# Editing a minibinder against a HepT-like protein

The target is a HepT-like domain-containing protein from Chloroflexota.

Target sequence: MTPIQIERLAAEIENELEHLERIKTQIEEAGSRFGATAPDGFEIQGVALVLHDFYNAAENIFKRIALELGEGLPQGGEWHAVLLRNMTLRIPTLRPPVIRGETASSLDEFRRFRHRVRHAYGFTLRWSTLRGLLTEFDEAYHALVADVRQFVTFLKTMAKAD

Starting binder sequence: SGEVARRLAEVRKQLKKAFERFEKHSGSKAGQKAIRRDIAELKRKLDAAKRAVKSPEELARFKKERRDLRQQIIVLQYALMQAEQAA

The predicted pose of the binder on its target:
């Protein structure tokens, strides 16, 4: 990759990290607002959308890395799960792991939730499910951001290789 | 033109060996130390190849191959750093 290509990838990841911070604020607001009082049916959908958007943003980072480094996207019906797993792998000569295995484990619950939301003919959003995800969010968010920032440091070092 | 190409091929060969040593020996402090020495030698050899450049054609080839080789050296450096931290 050229230095310009690497710097563009790093900038795109940093933009998505800013987007993640805005999603974090929305999720924290939901957690605060509904701590004592369960949300109504309209409010449940709003919480579900923000949790869905969290995993979308994380996956956008992973997709961009895979495409720009020439790994390509996985194929098949389980490609979202494979992409997440691939981000934990060291690829000799190409890149270090993007995220730790424990980070991927924390994110996988949000990936599965998003899958259910997208395929939800008759899927009933339950507040107990959303509350569980809200409880797990802080750890998943901070682990993801920490690991991705370390990967951006690696990219910036590679950009100086010329 | 043969000298720059020969030096770059040597660096590529030694870099492949360094990755192989990492896969086999990065779990020990002795192995980690050997790989750190490999990285230092690879950087030095790549600098020597730069000084052997004598023509615009050789410079263009050198810049392209140097970028690839330095990127791989950086990947090896990060792998070594992670292995050292796990110890």
């Amino acid at each position: 990759m050229t230095p310009i290509q690497i710097e563009r990838l790093a900038a795109e990841i940093e933009n998505e990290l800013e987007h993640l911070e805005r999603i974090k604020t929305q999720i924290e607001e939901a957690g605060s607002r509904f701590g004592a009082t369960a949300p109504d049916g309209f409010e449940i959908q709003g919480v579900a959308l923000v949790l869905h958007d969290f995993y979308n943003a994380a996956e956008n980072i992973f997709k961009r890395i895979a495409l720009e480094l020439g790994e390509g996207l996985p194929q098949g019906g389980e490609w979202h799960a494979v992409l997440l797993r691939n981000m934990t792998l060291r690829i000799p000569t190409l890149r270090p792991p993007v995220i730790r295995g424990e980070t991927a484990s924390s994110l996988d619950e949000f990936r599965r939730f998003r899958h259910r939301v997208r395929h939800a003919y008759g899927f009933t959003l339950r507040w107990s499910t959303l509350r569980g995800l809200l409880t797990e969010f802080d750890e998943a968010y901070h682990a993801l951001v920490a690991d991705v920032r370390q990967f951006v440091t690696f990219l910036k070092t590679m950009a100086k290789a010329d | 033109s043969g000298e720059v190409a020969r030096r770059l091929a040597e660096v590529r060969k030694q870099l492949k060996k360094a990755f192989e040593r990492f896969e086999k020996h990065s779990g020990s402090k002795a192995g980690q130390k050997a790989i750190r020495r490999d990285i230092a030698e690879l950087k030095r050899k790549l600098d020597a190849a730069k000084r052997a450049v004598k023509s615009p054609e050789e410079l263009a080839r050198f810049k392209k191959e140097r970028r690839d080789l330095r990127q791989q050296i950086i990947v090896l450096q990060y792998a070594l750093m992670q292995a050292e931290q796990a110890a």

All structures and outcomes here are computed predictions, and none has been tested by experiment.

## Round 1: Q71R/V75T

In the binder's third helix, Q71 hydrogen-bonds to the backbone of target M1 and touches M158, while V75 rests against target T93, L94, R95 and F154. Introducing Q71R/V75T lowers the predicted affinity, so the starting sequence remains the working design. No reliable binding geometry emerges. Added charge and polarity may suit this partly nonpolar patch poorly, but neither edit can be blamed individually.

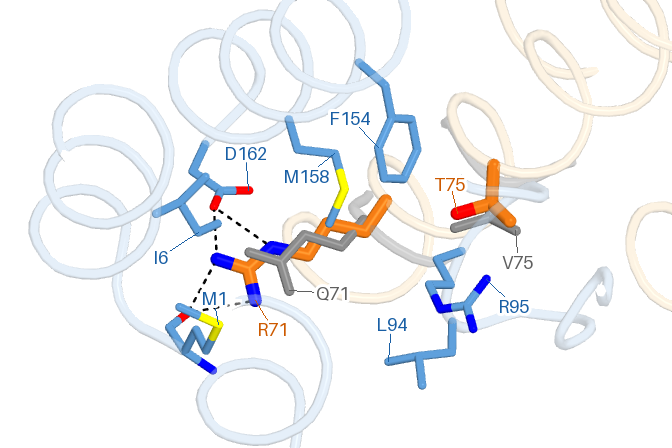
Q71R/V75T near target M1, L94, F154 and M158, with old side chains gray, new ones orange and target residues blue. Here and below, any dashes link polar atoms that lie close in one sampled model; the discussion ignores those that don't recur across predictions.

## Round 2: Q71Y

Q71Y replaces the glutamine beside target M1 and M158 with an aromatic residue. If it goes ahead, the working design is expected to remain the better binder. The variant's placement is uncertain; perhaps the ring lacks room.

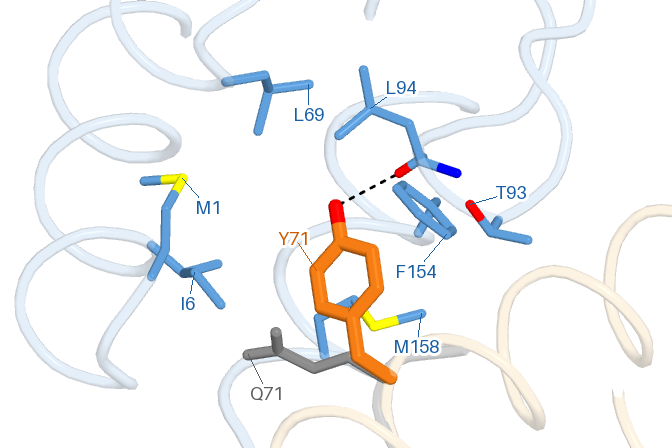
Q71Y near target M1, L94 and M158.

## Round 3: Q71T/A79N

Q71T shortens the same glutamine, and A79N enlarges an alanine that only grazes target R90. Against the working design, the pair is predicted to bind more strongly, and both edits are kept. T71 retains target M158 without the bond to M1, N79 meets target R90, and binder R70 gains a hydrogen bond to the backbone of target T157. The helix may sit more snugly, though either edit could be responsible.

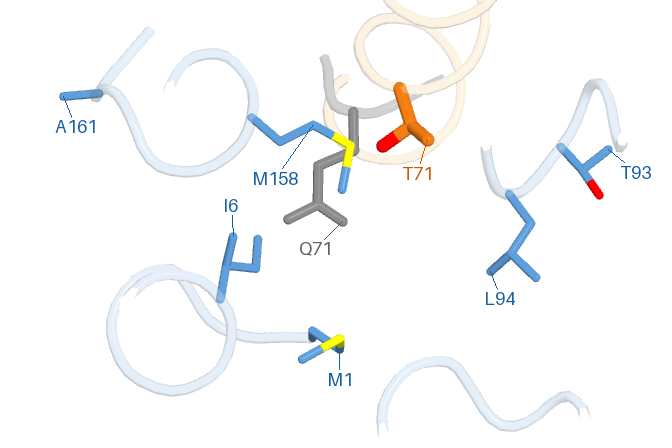
Q71T near target M1, L94 and M158.

## Round 4: Q77E/Y78A

Binder Q77 has no consistent partner, whereas Y78 lies against target P96, T153 and F154 and hydrogen-bonds to T157. The computed verdict on Q77E/Y78A is strongly detrimental, and the pair is dropped. No dependable complex is found. Losing the ring is the likelier cause, although the new charge may contribute.

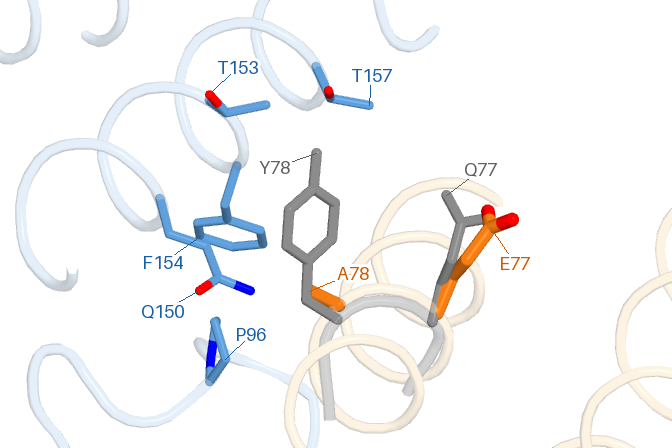
Q77E/Y78A near target P96, T153, F154 and T157.

## Round 5: R70W

Binder R70 hydrogen-bonds to the target backbone at T157 and M158 and touches D162. Introducing R70W lowers the modelled affinity, so arginine stays. Tryptophan preserves those bonds but leans on target M158 instead of D162. A positive side chain probably suits the target's acidic C-terminus better.

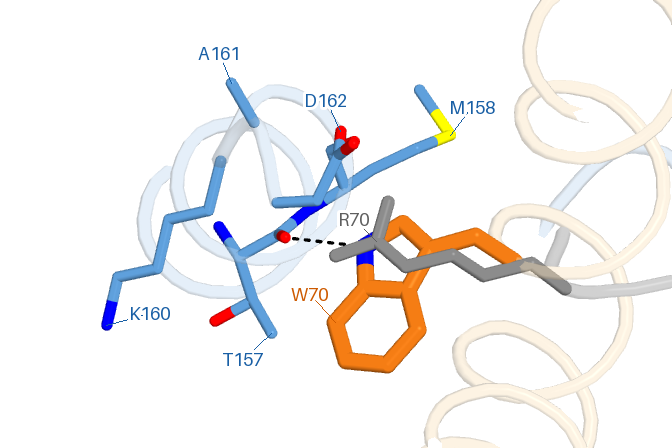
R70W near target T157, M158 and D162.

## Round 6: Y78F

Y78F removes the hydroxyl from the tyrosine that hydrogen-bonds to target T157 and touches P96, T153 and F154. With this edit, the working design is predicted to be outperformed, and F78 is adopted. It contacts all four target residues plus Q150. The hydrogen bond appears dispensable, suggesting that this site mainly rewards nonpolar packing.

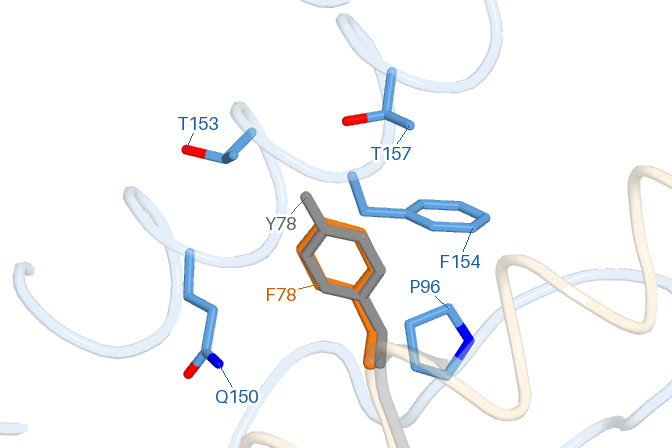
Y78F among target P96, Q150, T153, F154 and T157.

## Round 7: R66G

R66G removes a side chain that touches target D162 and hydrogen-bonds to its backbone. Compared with the working design, predicted binding is weaker, and the edit is discarded. Glycine makes no lasting contact, and binder R70 loses its bonds to the backbone of target T157, M158 and K160. Glycine's flexibility may loosen this stretch of helix.

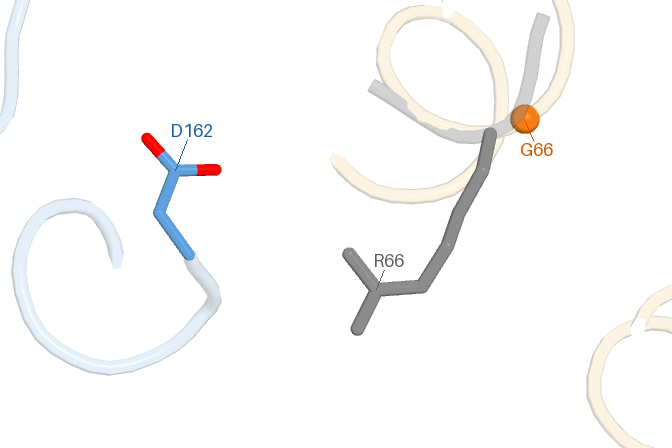
R66G beside target D162.

## Round 8: F19Q

F19, in the binder's first helix, rests on target P92. The prediction for F19Q is beneficial, so it joins the working design. Glutamine only brushes that proline, and the contacts do not explain the gain.

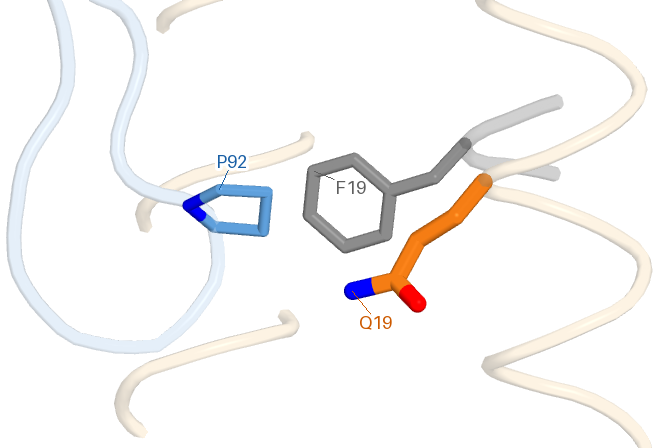
F19Q beside target P92.

## Round 9: F78L

Binder F78 sits against target P96, T153, F154 and T157. Introducing F78L sharply lowers the predicted affinity, and phenylalanine stays. The variant cannot be placed reliably. Leucine is hydrophobic too, but probably cannot replace the ring's broad, flat surface.

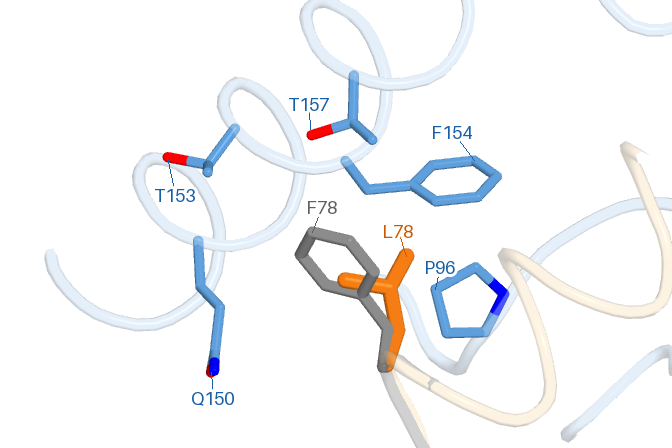
F78L laid onto the earlier design's pose, near target P96, T153, F154 and T157.

## Round 10: N79W

N79W puts a large ring system where asparagine touches target R90. If it goes ahead, the working design is expected to be by far the better binder, so N79 remains. Tryptophan reaches target R90 and P97, but binder F22 loses its contact with R90. The added bulk may disturb packing that matters more than the new contact.

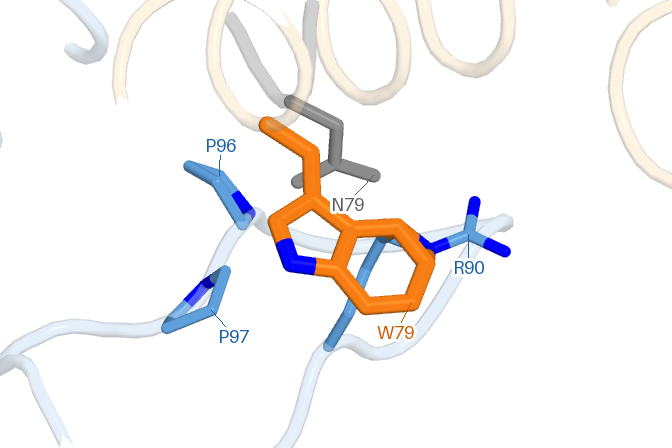
N79W near target R90, P96 and P97.

## Round 11: R66V

Binder R66 now touches target D162 and forms a salt bridge with it. R66V and the working design are predicted to be roughly equivalent, and R66 is retained. Valine has no stable target contact, but K50, in the binder's second helix, takes up a salt bridge to D162. This compensation, or a backbone stiffer than glycine's, may explain why valine is tolerated.

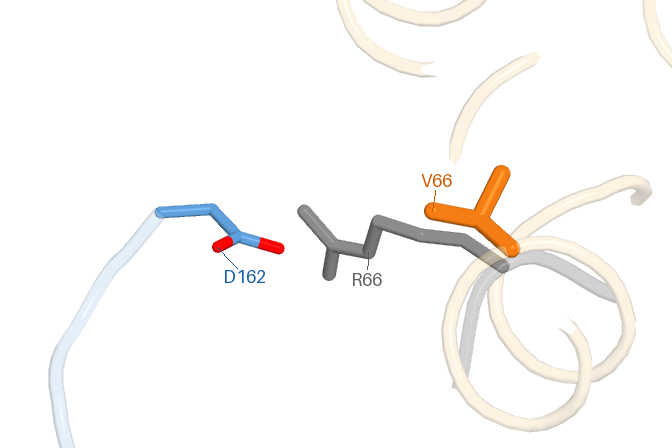
R66V beside target D162.

## Round 12: F78I

F78I puts a β-branched side chain in place of the ring contacting target P96, T153, F154 and T157. The modelled effect is severely detrimental, and the edit is rejected. No clear binding mode emerges. Like leucine, isoleucine probably has an unsuitable shape.

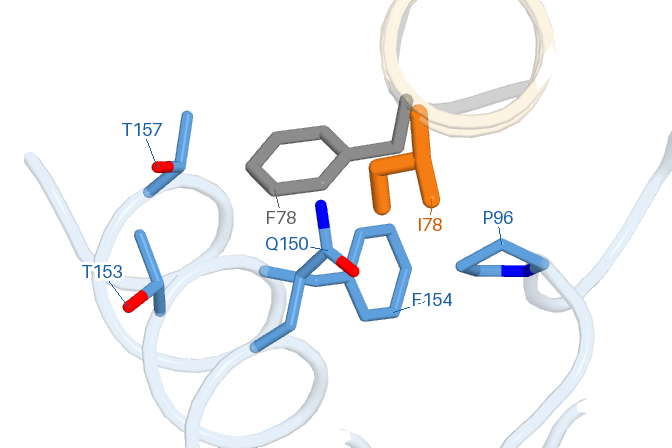
F78I laid onto the earlier design's pose, near target P96, T153 and F154.

## Round 13: R67K

Binder R67 hydrogen-bonds to the backbone of target M1. Introducing R67K leaves the predicted affinity about the same, and the working design is unchanged. Lysine scarcely reaches M1, which suggests that the bond contributes little.

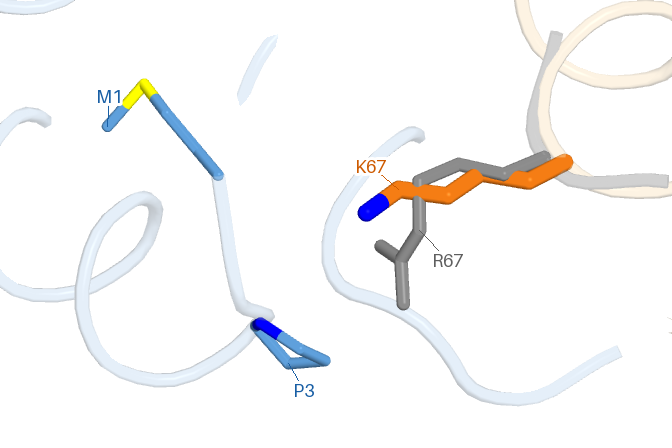
R67K near target M1 and P3.

## Round 14: F78M

F78M offers a flexible nonpolar chain to the ring's partners, target P96, T153, F154 and T157. If it goes ahead, the working design is predicted to remain much the stronger binder. Methionine keeps P96 and F154 but loses both threonines, so it seems to cover too little of the site.

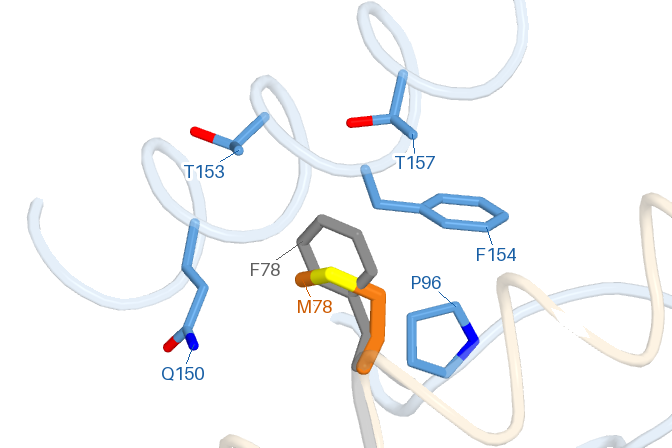
F78M near target P96, T153, F154 and T157.

## Round 15: F78N

F78N trades the ring for a small amide facing the same four target residues. Relative to the working design, computed binding is far weaker, and F78 stays. The variant has no trustworthy placement. Asparagine probably sacrifices both surface area and nonpolar character.

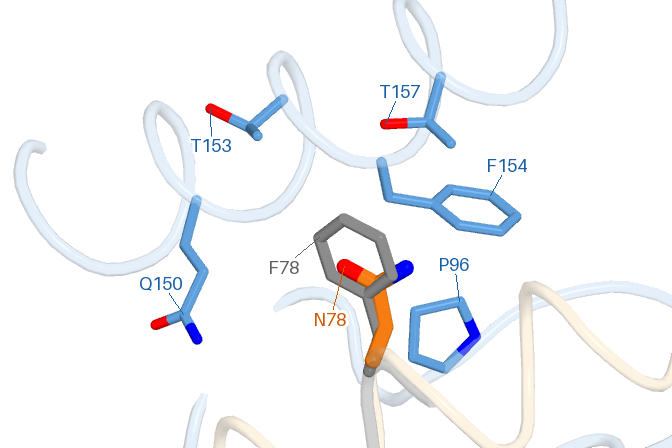
F78N laid onto the earlier design's pose, near target P96, F154 and T157.

## Round 16: I74Y/V75Q

Binder I74 contacts target F154, T157 and M158, while V75 contacts target P92, R95, P96 and F154. The predicted verdict on I74Y/V75Q is detrimental, and neither edit is kept. The binder docks differently, with Y74 against target A104, S105 and D108 and Q75 lacking a regular partner. The original arrangement probably depends on compact nonpolar residues here, though the two effects cannot be separated.

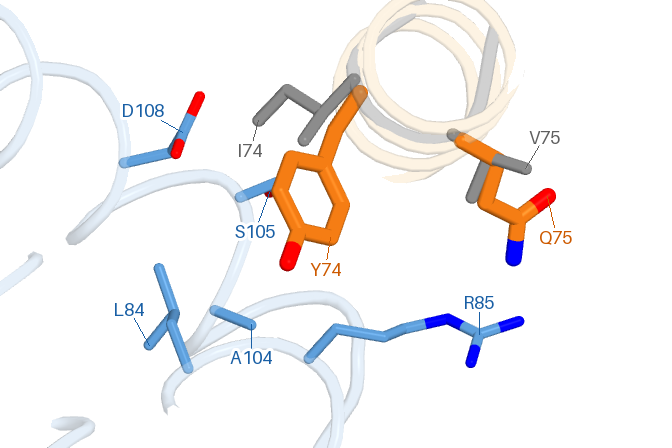
I74Y/V75Q near target A104, S105 and D108, with the old binder laid onto the new pose.

## Round 17: R67M

R67M replaces the arginine bonded to the backbone of target M1 with an uncharged side chain. Introducing it raises the predicted affinity, and it is kept. M67 lies against target D162, which gains a salt bridge with binder K50 and loses one with binder R70. Removing one of several clustered positive charges may let the others arrange more favorably around the target's C-terminus.

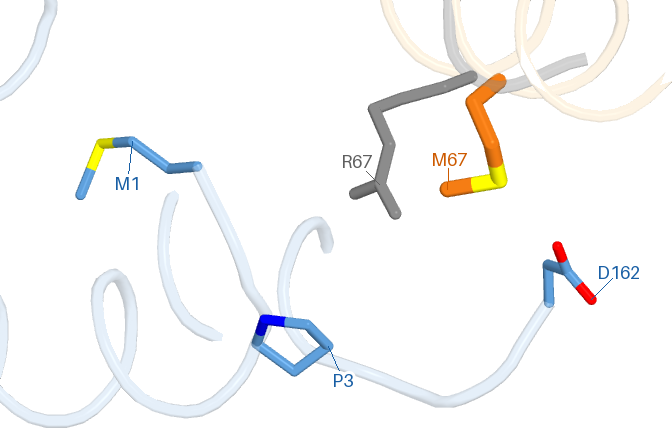
R67M near target M1, P3 and D162.

## The final design

The best design carries F19Q/R67M/Q71T/Y78F/A79N. It is predicted to bind far better than the start, and its interface is modelled with confidence.

Final sequence: SGEVARRLAEVRKQLKKAQERFEKHSGSKAGQKAIRRDIAELKRKLDAAKRAVKSPEELARFKKERMDLRTQIIVLQFNLMQAEQAA

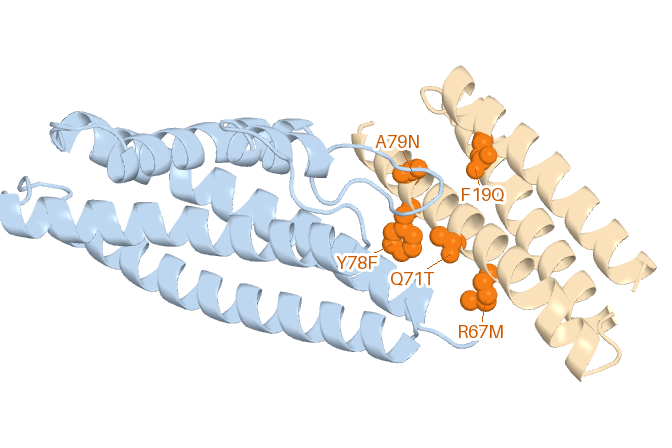
The final complex, with the target pale blue, the binder pale orange and side chains that differ from the start as orange spheres.

## What this target wants from a binder

The predictions favor a helix that presents a nonpolar face to target P96, F154 and M158. The clearest preference is for phenylalanine at binder position 78: tyrosine does less well, and leucine, isoleucine, methionine and asparagine do far worse. Compact T71, I74 and V75 complete that face, although their support comes largely from paired edits.

At one edge, binder F22 and N79 contact target R90, and binder E23 forms a salt bridge with it; positions 22 and 23 are untested. At the other, binder K50 and R66 pair with target D162, and binder R70 holds the nearby target backbone. Uncharged methionine is favored at binder position 67, as is glutamine at 19, the latter for unclear reasons.

The predictions disfavor bulky aromatics at binder positions 70, 71 and 79, glycine at 66, and the paired edits that make position 75 polar. Overall, they favor a close fit of shape over keeping every hydrogen bond.